# Mutations in a minibinder against YciE

The target was the ferritin-like metal-binding protein YciE from Granulicella.

Target sequence: MNPDLTTYLHDHLAGANAAIEVIGLLQKHSGEPVLVSFLTSLLIEVQEDKLTLEKLLSSLSLGPSTLKDSAAWVGSQVVSLKVRGGKNAFGAFEGLEFLSLGIQGKLHLWKALERSVACGGVQDKPDFRLLIERAEVQHRNVEDLRLALATIAL

Starting minibinder: MKSRAFRRLKEKIRELIRQGFSPDTIYLAVLLLVSFFADDDDDDEEDREERERLVRFFRRHERRFRRVERDGERFLRELFRLLDEEERR

Computed backbone of the complex, before any changes:
Amino acid sequence: MNPDLTTYLHDHLAGANAAIEVIGLLQKHSGEPVLVSFLTSLLIEVQEDKLTLEKLLSSLSLGPSTLKDSAAWVGSQVVSLKVRGGKNAFGAFEGLEFLSLGIQGKLHLWKALERSVACGGVQDKPDFRLLIERAEVQHRNVEDLRLALATIAL
Amino acid sequence: MKSRAFRRLKEKIRELIRQGFSPDTIYLAVLLLVSFFADDDDDDEEDREERERLVRFFRRHERRFRRVERDGERFLRELFRLLDEEERR
């Protein structure tokens, strides 16, 4: 059992949970159908990617993380966004920045796991090529929106 | 007397177009901006009044925007047409 792989996967799982919370904060102000559709589609995909990661953890027989400090850092970012994220366009911009960085981290995760010998041997191995392509689209969509919002809100 | 908010929004959208953002991205960005206006508590009263004018404008034309909601290019054309009408009043 590789404790560094366990830590790496659990840190990214905590990141996925934080991303889900941030999408929820943005959804609180989303009454318009096209914005609802965008945020709901993103949420569904992030939840599916989280499930893929959870199944991979199970297939590797990896236990829950005992390292609180990584989860604490992610938790503090989400709490900070909860205080500001529902108040104005700048809070929405910060939420999008957190998501953009988180999706980029997920992209790095899939690229690293594609190279992992341990992950290569699991039953029902994820299609990392498709996960990478999906994360690239997610990042482009979120980052484009973030930069457009920067132009009109900042 | 014409509202500064509508002129400023048109200018911001023209800048997004100049920078090469797609109409769909511009649409989402405008919706986010308007969706968060009501919760902004750090602005002076004049800026608040201008933002409230924008919120009322989007509510008044909600049915028109819903008809084009899945087409950012049509949304932008309809938005500019309605903003031009508002400036003539």
């Amino acid at each position: 059992m590789n404790p560094d792989l366990t830590t790496y996967l659990h840190d990214h799982l905590a990141g996925a949970n934080a991303a889900i919370e941030v999408i929820g904060l943005l959804q609180k102000h989303s009454g318009e159908p096209v914005l609802v559709s965008f945020l709901t589609s993103l949420l569904i995909e992030v939840q599916e990617d989280k499930l893929t990661l959870e199944k991979l953890l199970s297939s590797l027989s990896l236990g829950p993380s005992t390292l609180k400090d990584s989860a604490a850092w992610v938790g503090s970012q989400v709490v900070s966004l909860k205080v500001r994220g529902g108040k104005n366009a700048f809070g929405a911009f910060e939420g999008l920045e957190f998501l953009s960085l988180g999706i980029q981290g997920k992209l790095h995760l899939w690229k690293a796991l594609e190279r992992s010998v341990a992950c290569g041997g699991v039953q029902d191995k994820p299609d990392f090529r498709l996960l990478i392509e999906r994360a690239e689209v997610q990042h482009r969509n979120v980052e484009d929106l973030r930069l457009a919002l920067a132009t009109i809100a900042l | 007397m014409k509202s500064r908010a509508f002129r400023r929004l048109k200018e911001k959208i023209r800048e997004l177009i100049r920078q090469g953002f797609s109409p769909d991205t511009i649409y989402l960005a405008v919706l986010l901006l308007v969706s968060f206006f009501a919760d902004d508590d750090d602005d002076d009263e004049e800026d608040r009044e201008e933002r409230e004018r924008l919120v009322r404008f989007f509510r008044r034309h909600e049915r028109r925007f819903r008809r084009v909601e899945r087409d950012g290019e049509r949304f932008l054309r309809e938005l500019f047409r309605l903003l031009d009408e508002e400036e003539r009043r």

Nothing was measured in the lab: all structures were computed, and each effect was judged by how a structure prediction model scored the interface.

## Candidate 1: E69->A

The mutation E69->A improved predicted binding over the starting design and was carried forward. The start had no reliable placement on the target, and the binder's new loop alanine made no lasting contact with it. Removing a negative charge may have helped indirectly, but the contacts did not explain the gain.

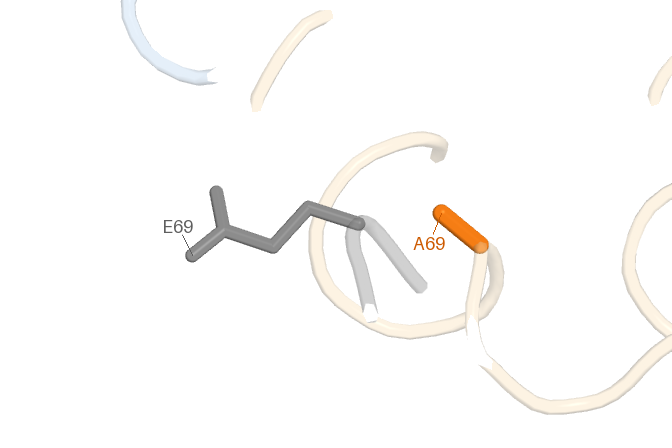
E69->A, with the old binder laid onto the new pose and no target residue near enough to draw; close-ups show old side chains in gray, new ones in orange and target residues in blue. These views use one predicted model apiece and draw its polar contacts as dashes; the text counts only contacts that most of the models share.

## Candidate 2: A38->G and E62->R

With A38->G and E62->R, predicted affinity was higher, and this became the best design so far. In the binder's third helix, E62 had rested against target P33, close to the like charge of target E32. Arginine replaced that likely repulsion with a salt bridge to E32. In the binder's loop, A38 had made no stable contact, whereas G38 formed a backbone-to-backbone hydrogen bond with target K87, perhaps because glycine can adopt more backbone shapes. Either mutation could have contributed.

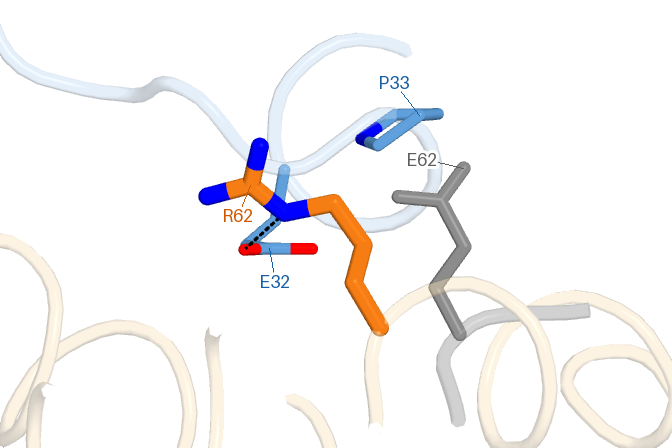
E62->R beside target E32 and P33.

## Candidate 3: E15->D

E15->D left predicted binding essentially unchanged and was not kept. Glutamate in the binder's first helix had packed against target T151, which the shorter aspartate only grazed. Binder K12 and Q19 lost their hydrogen bonds to target I152 and T151, and binder F36 lost contact with target G86, while binder R66 gained a salt bridge to target E32. These changes may have offset one another.

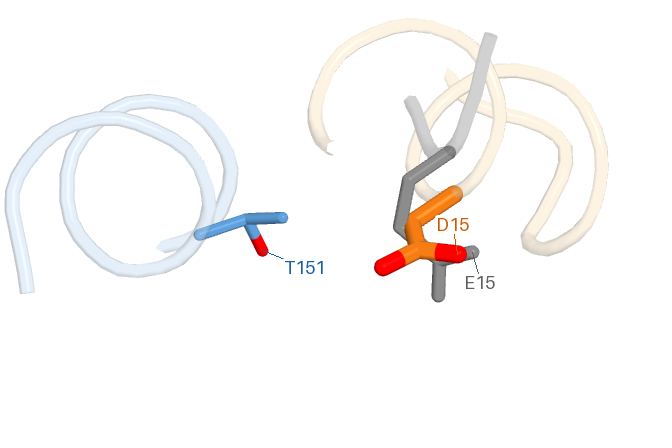
E15->D beside target T151.

## Candidate 4: K12->L, L16->D and F36->S

The combination of K12->L, L16->D and F36->S was far inferior by the score and was dropped. The binder's loop residue F36 had nestled among target L26, H29, G86, N88 and A92, with a backbone hydrogen bond to A89. Serine retained only N88, through packing and a backbone hydrogen bond.

In the binder's first helix, L12 still touched target I152 but lacked lysine's hydrogen bond to its backbone. D16 hydrogen-bonded to target T151 and kept leucine's contact with A148, but lost I152 and put a charge beside a largely nonpolar surface. Binder L32 and L33 also lost contact with target L149 and A153, and Q19 lost its hydrogen bond. Removing the aromatic ring was a plausible cause, though it was not isolated.

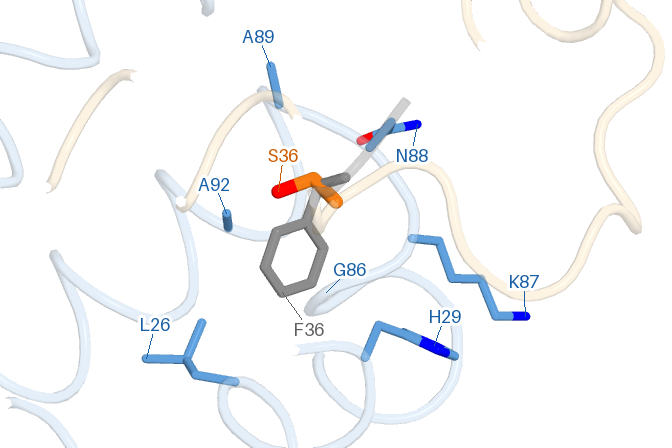
F36->S among target L26, H29, G86, K87, N88, A89 and A92.

## Candidate 5: F21->W and A29->T

Predicted affinity fell sharply with F21->W and A29->T, so both were discarded. Binder F21, in a loop, had lain against target D144, L147 and A148, and A29 in the second helix had also met A148. The candidate had no dependable pose. Both replacements were larger and may have crowded the area around A148.

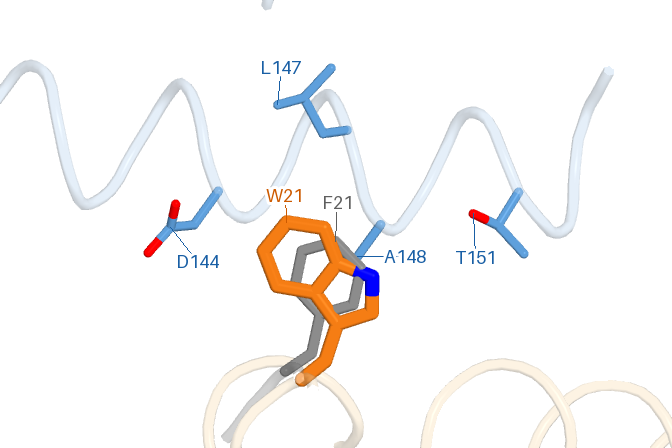
F21->W near target D144, L147, A148 and T151.

## Candidate 6: F21->V

F21->V was predicted to be harmless, and the best design so far stayed as it was. Valine gave up the ring's packing against target D144 and L147 and only brushed A148. That packing therefore seemed dispensable.

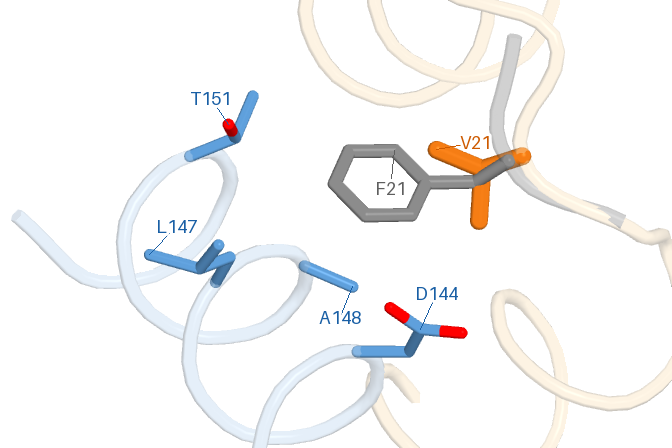
F21->V near target D144, L147, A148 and T151.

## Candidate 7: L32->Y and F36->M

Together, L32->Y and F36->M greatly reduced predicted binding and were set aside. L32, in the binder's second helix, had packed against three target leucines, L35, L145 and L149. With tyrosine there and flexible methionine replacing the F36 ring, the model could not place the binder confidently. Two hydrophobic contact sites had changed at once, so this candidate could not separate their effects.

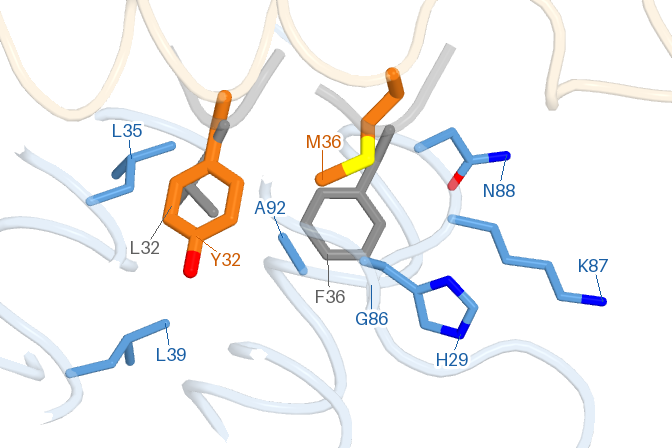
F36->M and L32->Y with target H29, L35, L39, G86, K87, N88 and A92.

## Candidate 8: S35->L and F36->L

S35->L with F36->L was predicted to be very harmful and was not retained. Binder S35, at the end of the second helix, had only skimmed target H29, E32 and L35. No reliable pose remained after the mutations. Leucine might have been too bulky at binder position 35, or a poor substitute for the flat ring at 36.

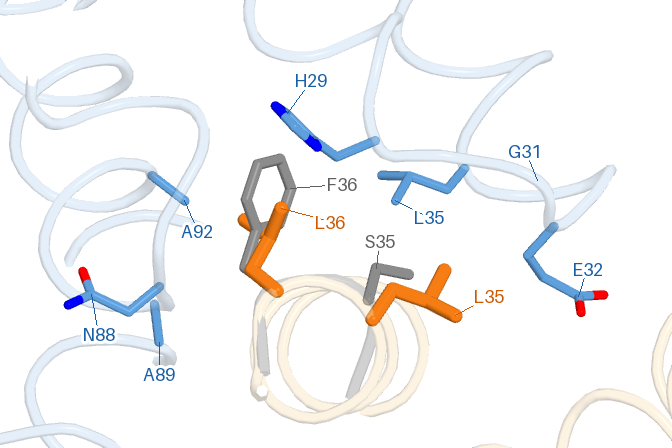
F36->L and S35->L with target H29, G31, E32, L35, N88, A89 and A92.

## Candidate 9: L32->Y

On its own, L32->Y gave much lower predicted affinity and was rejected. The binder again lacked a trustworthy pose. The target's leucine cluster apparently could not accommodate a large ring with a polar hydroxyl. This mutation was enough to account for candidate 7, leaving the effect of F36->M unknown.

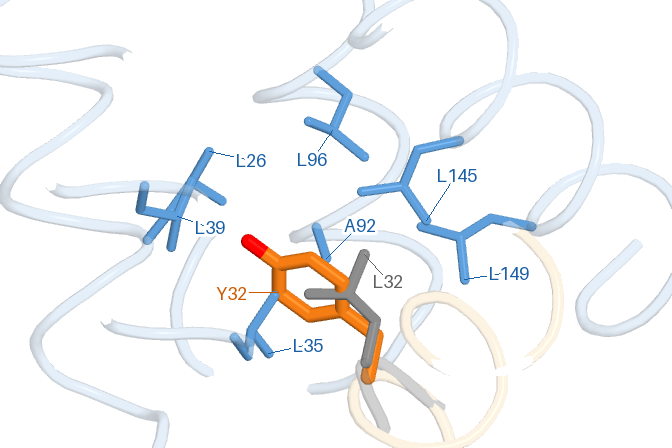
L32->Y among target L26, L35, L39, A92, L96, L145 and L149.

## Candidate 10: Y27->Q and L32->I

The pair Y27->Q and L32->I was superior by the score and became the best design so far. Binder I32 met the same three target leucines with a side chain of equal size but different branching. Earlier in that helix, Q27 made only a glancing contact with target V34, where tyrosine had packed. Binder L31 lost contact with target L35, and binder R66 with target P33. Isoleucine may have fitted more snugly, but the contacts offered no clear reason for the gain.

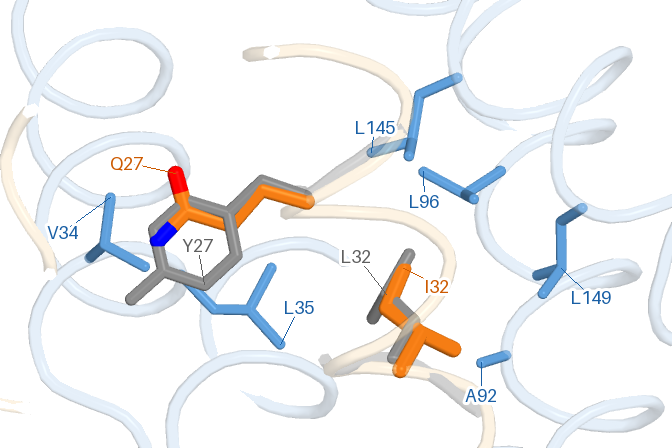
L32->I and Y27->Q with target V34, L35, A92, L96, L145 and L149.

## Candidate 11: F21->L and L28->F

Predicted affinity decreased steeply with F21->L and L28->F, and neither was kept. L28, in the binder's second helix, had sat among target V34, L35, F38 and L145, and the candidate had no convincing pose. Since valine had been tolerated at binder position 21, crowding by the new ring at 28 seemed the likelier cause, although it was not tested alone.

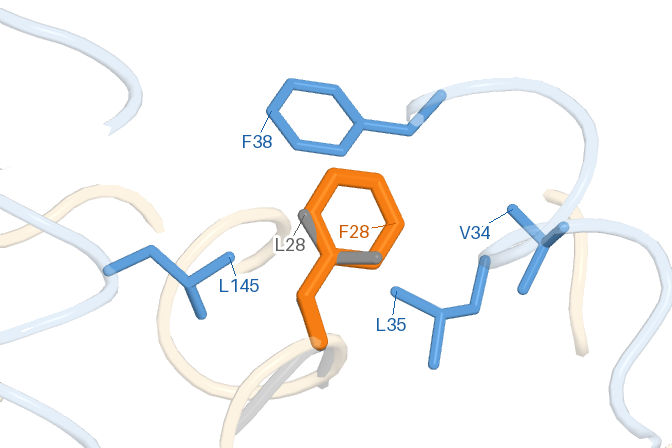
L28->F among target V34, L35, F38 and L145.

## Candidate 12: L33->F

L33->F made no real difference to predicted binding and was not adopted. Phenylalanine packed against target I152 and A153, as leucine had. This spot on the binder's second helix appeared to have room for a ring, without rewarding it.

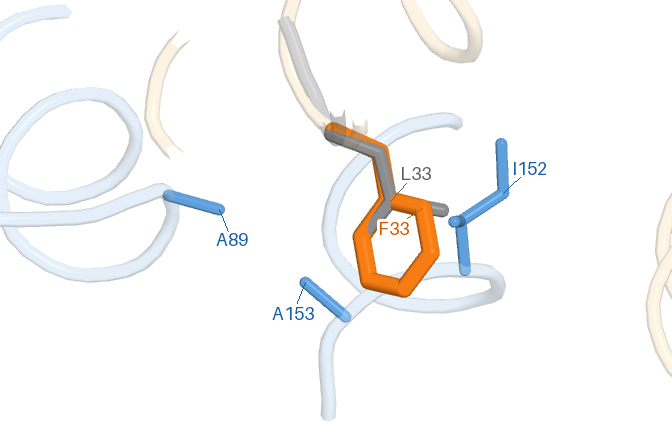
L33->F near target A89, I152 and A153.

## Candidate 13: L16->A

L16->A increased predicted affinity greatly and was carried forward. Leucine in the binder's first helix had touched target A148, T151 and I152, while alanine touched only T151. Binder K12 lost its hydrogen bond to target I152, but binder A29 reached target L149, and F36 gained a backbone hydrogen bond with target N88. Trimming the side chain may have let the binder settle closer, without the charge that aspartate had introduced here.

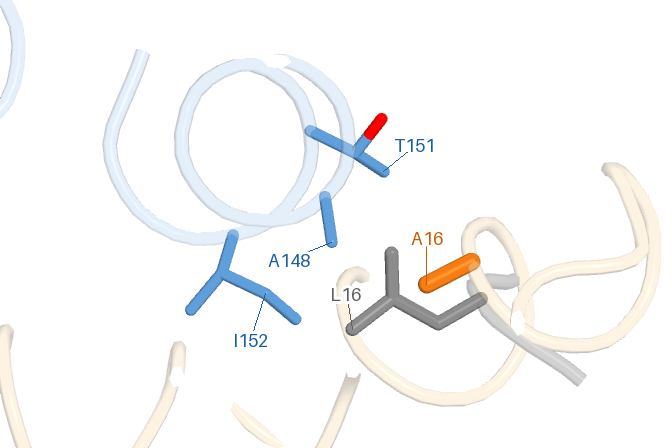
L16->A beside target A148, T151 and I152.

## Candidate 14: I32->K and R66->T

I32->K and R66->T together reduced predicted binding severely and were discarded. Binder K32 hydrogen-bonded to target S30 and the backbones of L26 and K28. It packed against target L35 and A92 but abandoned L145 and L149. In the binder's third helix, T66 lost arginine's salt bridge to target E32.

Binder S35 and F36 picked up some packing, but binder L28, L33 and F36 lost target L145, A153 and L26, respectively. The new hydrogen bonds probably could not repay the lost hydrophobic packing and salt bridge, whose separate costs were unknown.

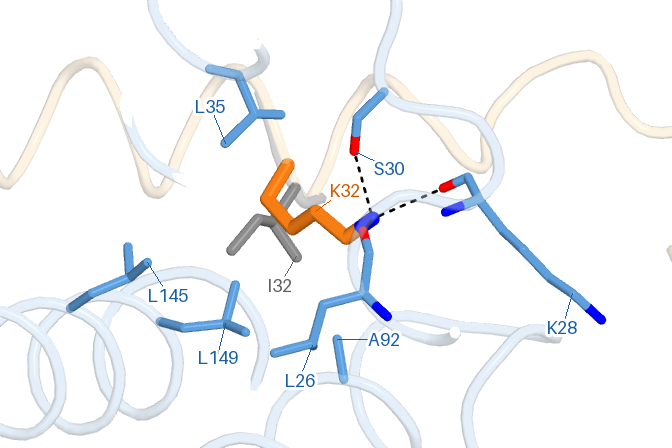
I32->K among target L26, K28, S30, L35, A92, L145 and L149.

## Candidate 15: K12->N, F37->S and D43->E

With K12->N, F37->S and D43->E, predicted binding improved, and all three were kept. Binder K12 had by then only packed against target I152, and N12 added a hydrogen bond to its backbone. Binder A29 and V30 also gained contact with I152, while F36 lost its backbone hydrogen bond to target N88. In the binder's loop, S37 was as marginal to target K87 as phenylalanine had been, and position 43 still had no lasting contact. The closer engagement of I152 was a plausible explanation, but no mutation was isolated.

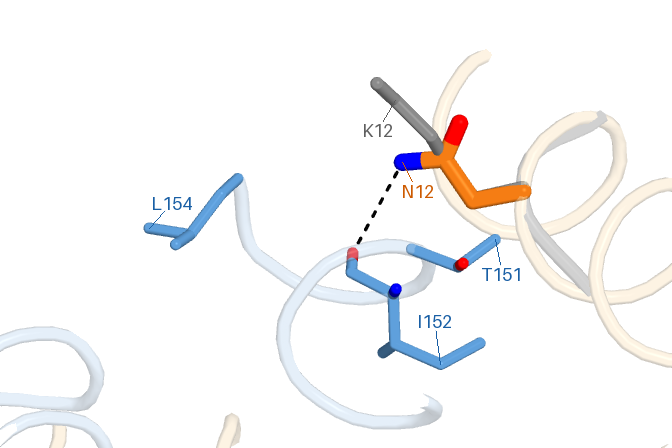
K12->N near target T151, I152 and L154.

## The resulting design

Candidate 15 was the best overall, far superior to the start by the score and with a confidently predicted interface. It carried K12->N, L16->A, Y27->Q, L32->I, F37->S, A38->G, D43->E, E62->R and E69->A.

Final sequence: MKSRAFRRLKENIREAIRQGFSPDTIQLAVLILVSFSGDDDDEDEEDREERERLVRFFRRHRRRFRRVARDGERFLRELFRLLDEEERR

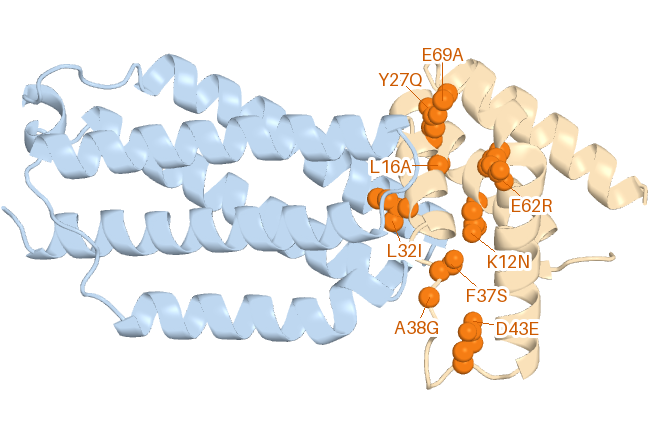
The whole final complex, with the target in pale blue, the binder in pale orange and side chains that differ from the start as orange spheres.

## What this target wants from a binder

The predictions favored a hydrophobic second helix. Binder position 28 suited leucine, against target V34, L35, F38 and L145, and position 32 suited isoleucine or leucine, against target L35, L145 and L149. Alanine at binder 29 and leucine or phenylalanine at 33 covered the target's stretch from A148 to A153. Every retained design had binder F36 in the site around target L26, H29 and A92, although it was never mutated alone.

Along the first helix, the predictions favored a small side chain at binder 16, with binder N12 and Q19 offering hydrogen bonds to the target's I152 backbone and T151. Binder G38 added a backbone bond to target K87. Positive rather than negative charge seemed preferable near target E32, though the final interface showed no salt bridge there.

The clearest thing to avoid was tyrosine at binder 32. Lysine there, aspartate at 16, extra bulk at 28, 29 or 35, and replacements for F36 all appeared in candidates with much lower predicted affinity, but only alongside other mutations.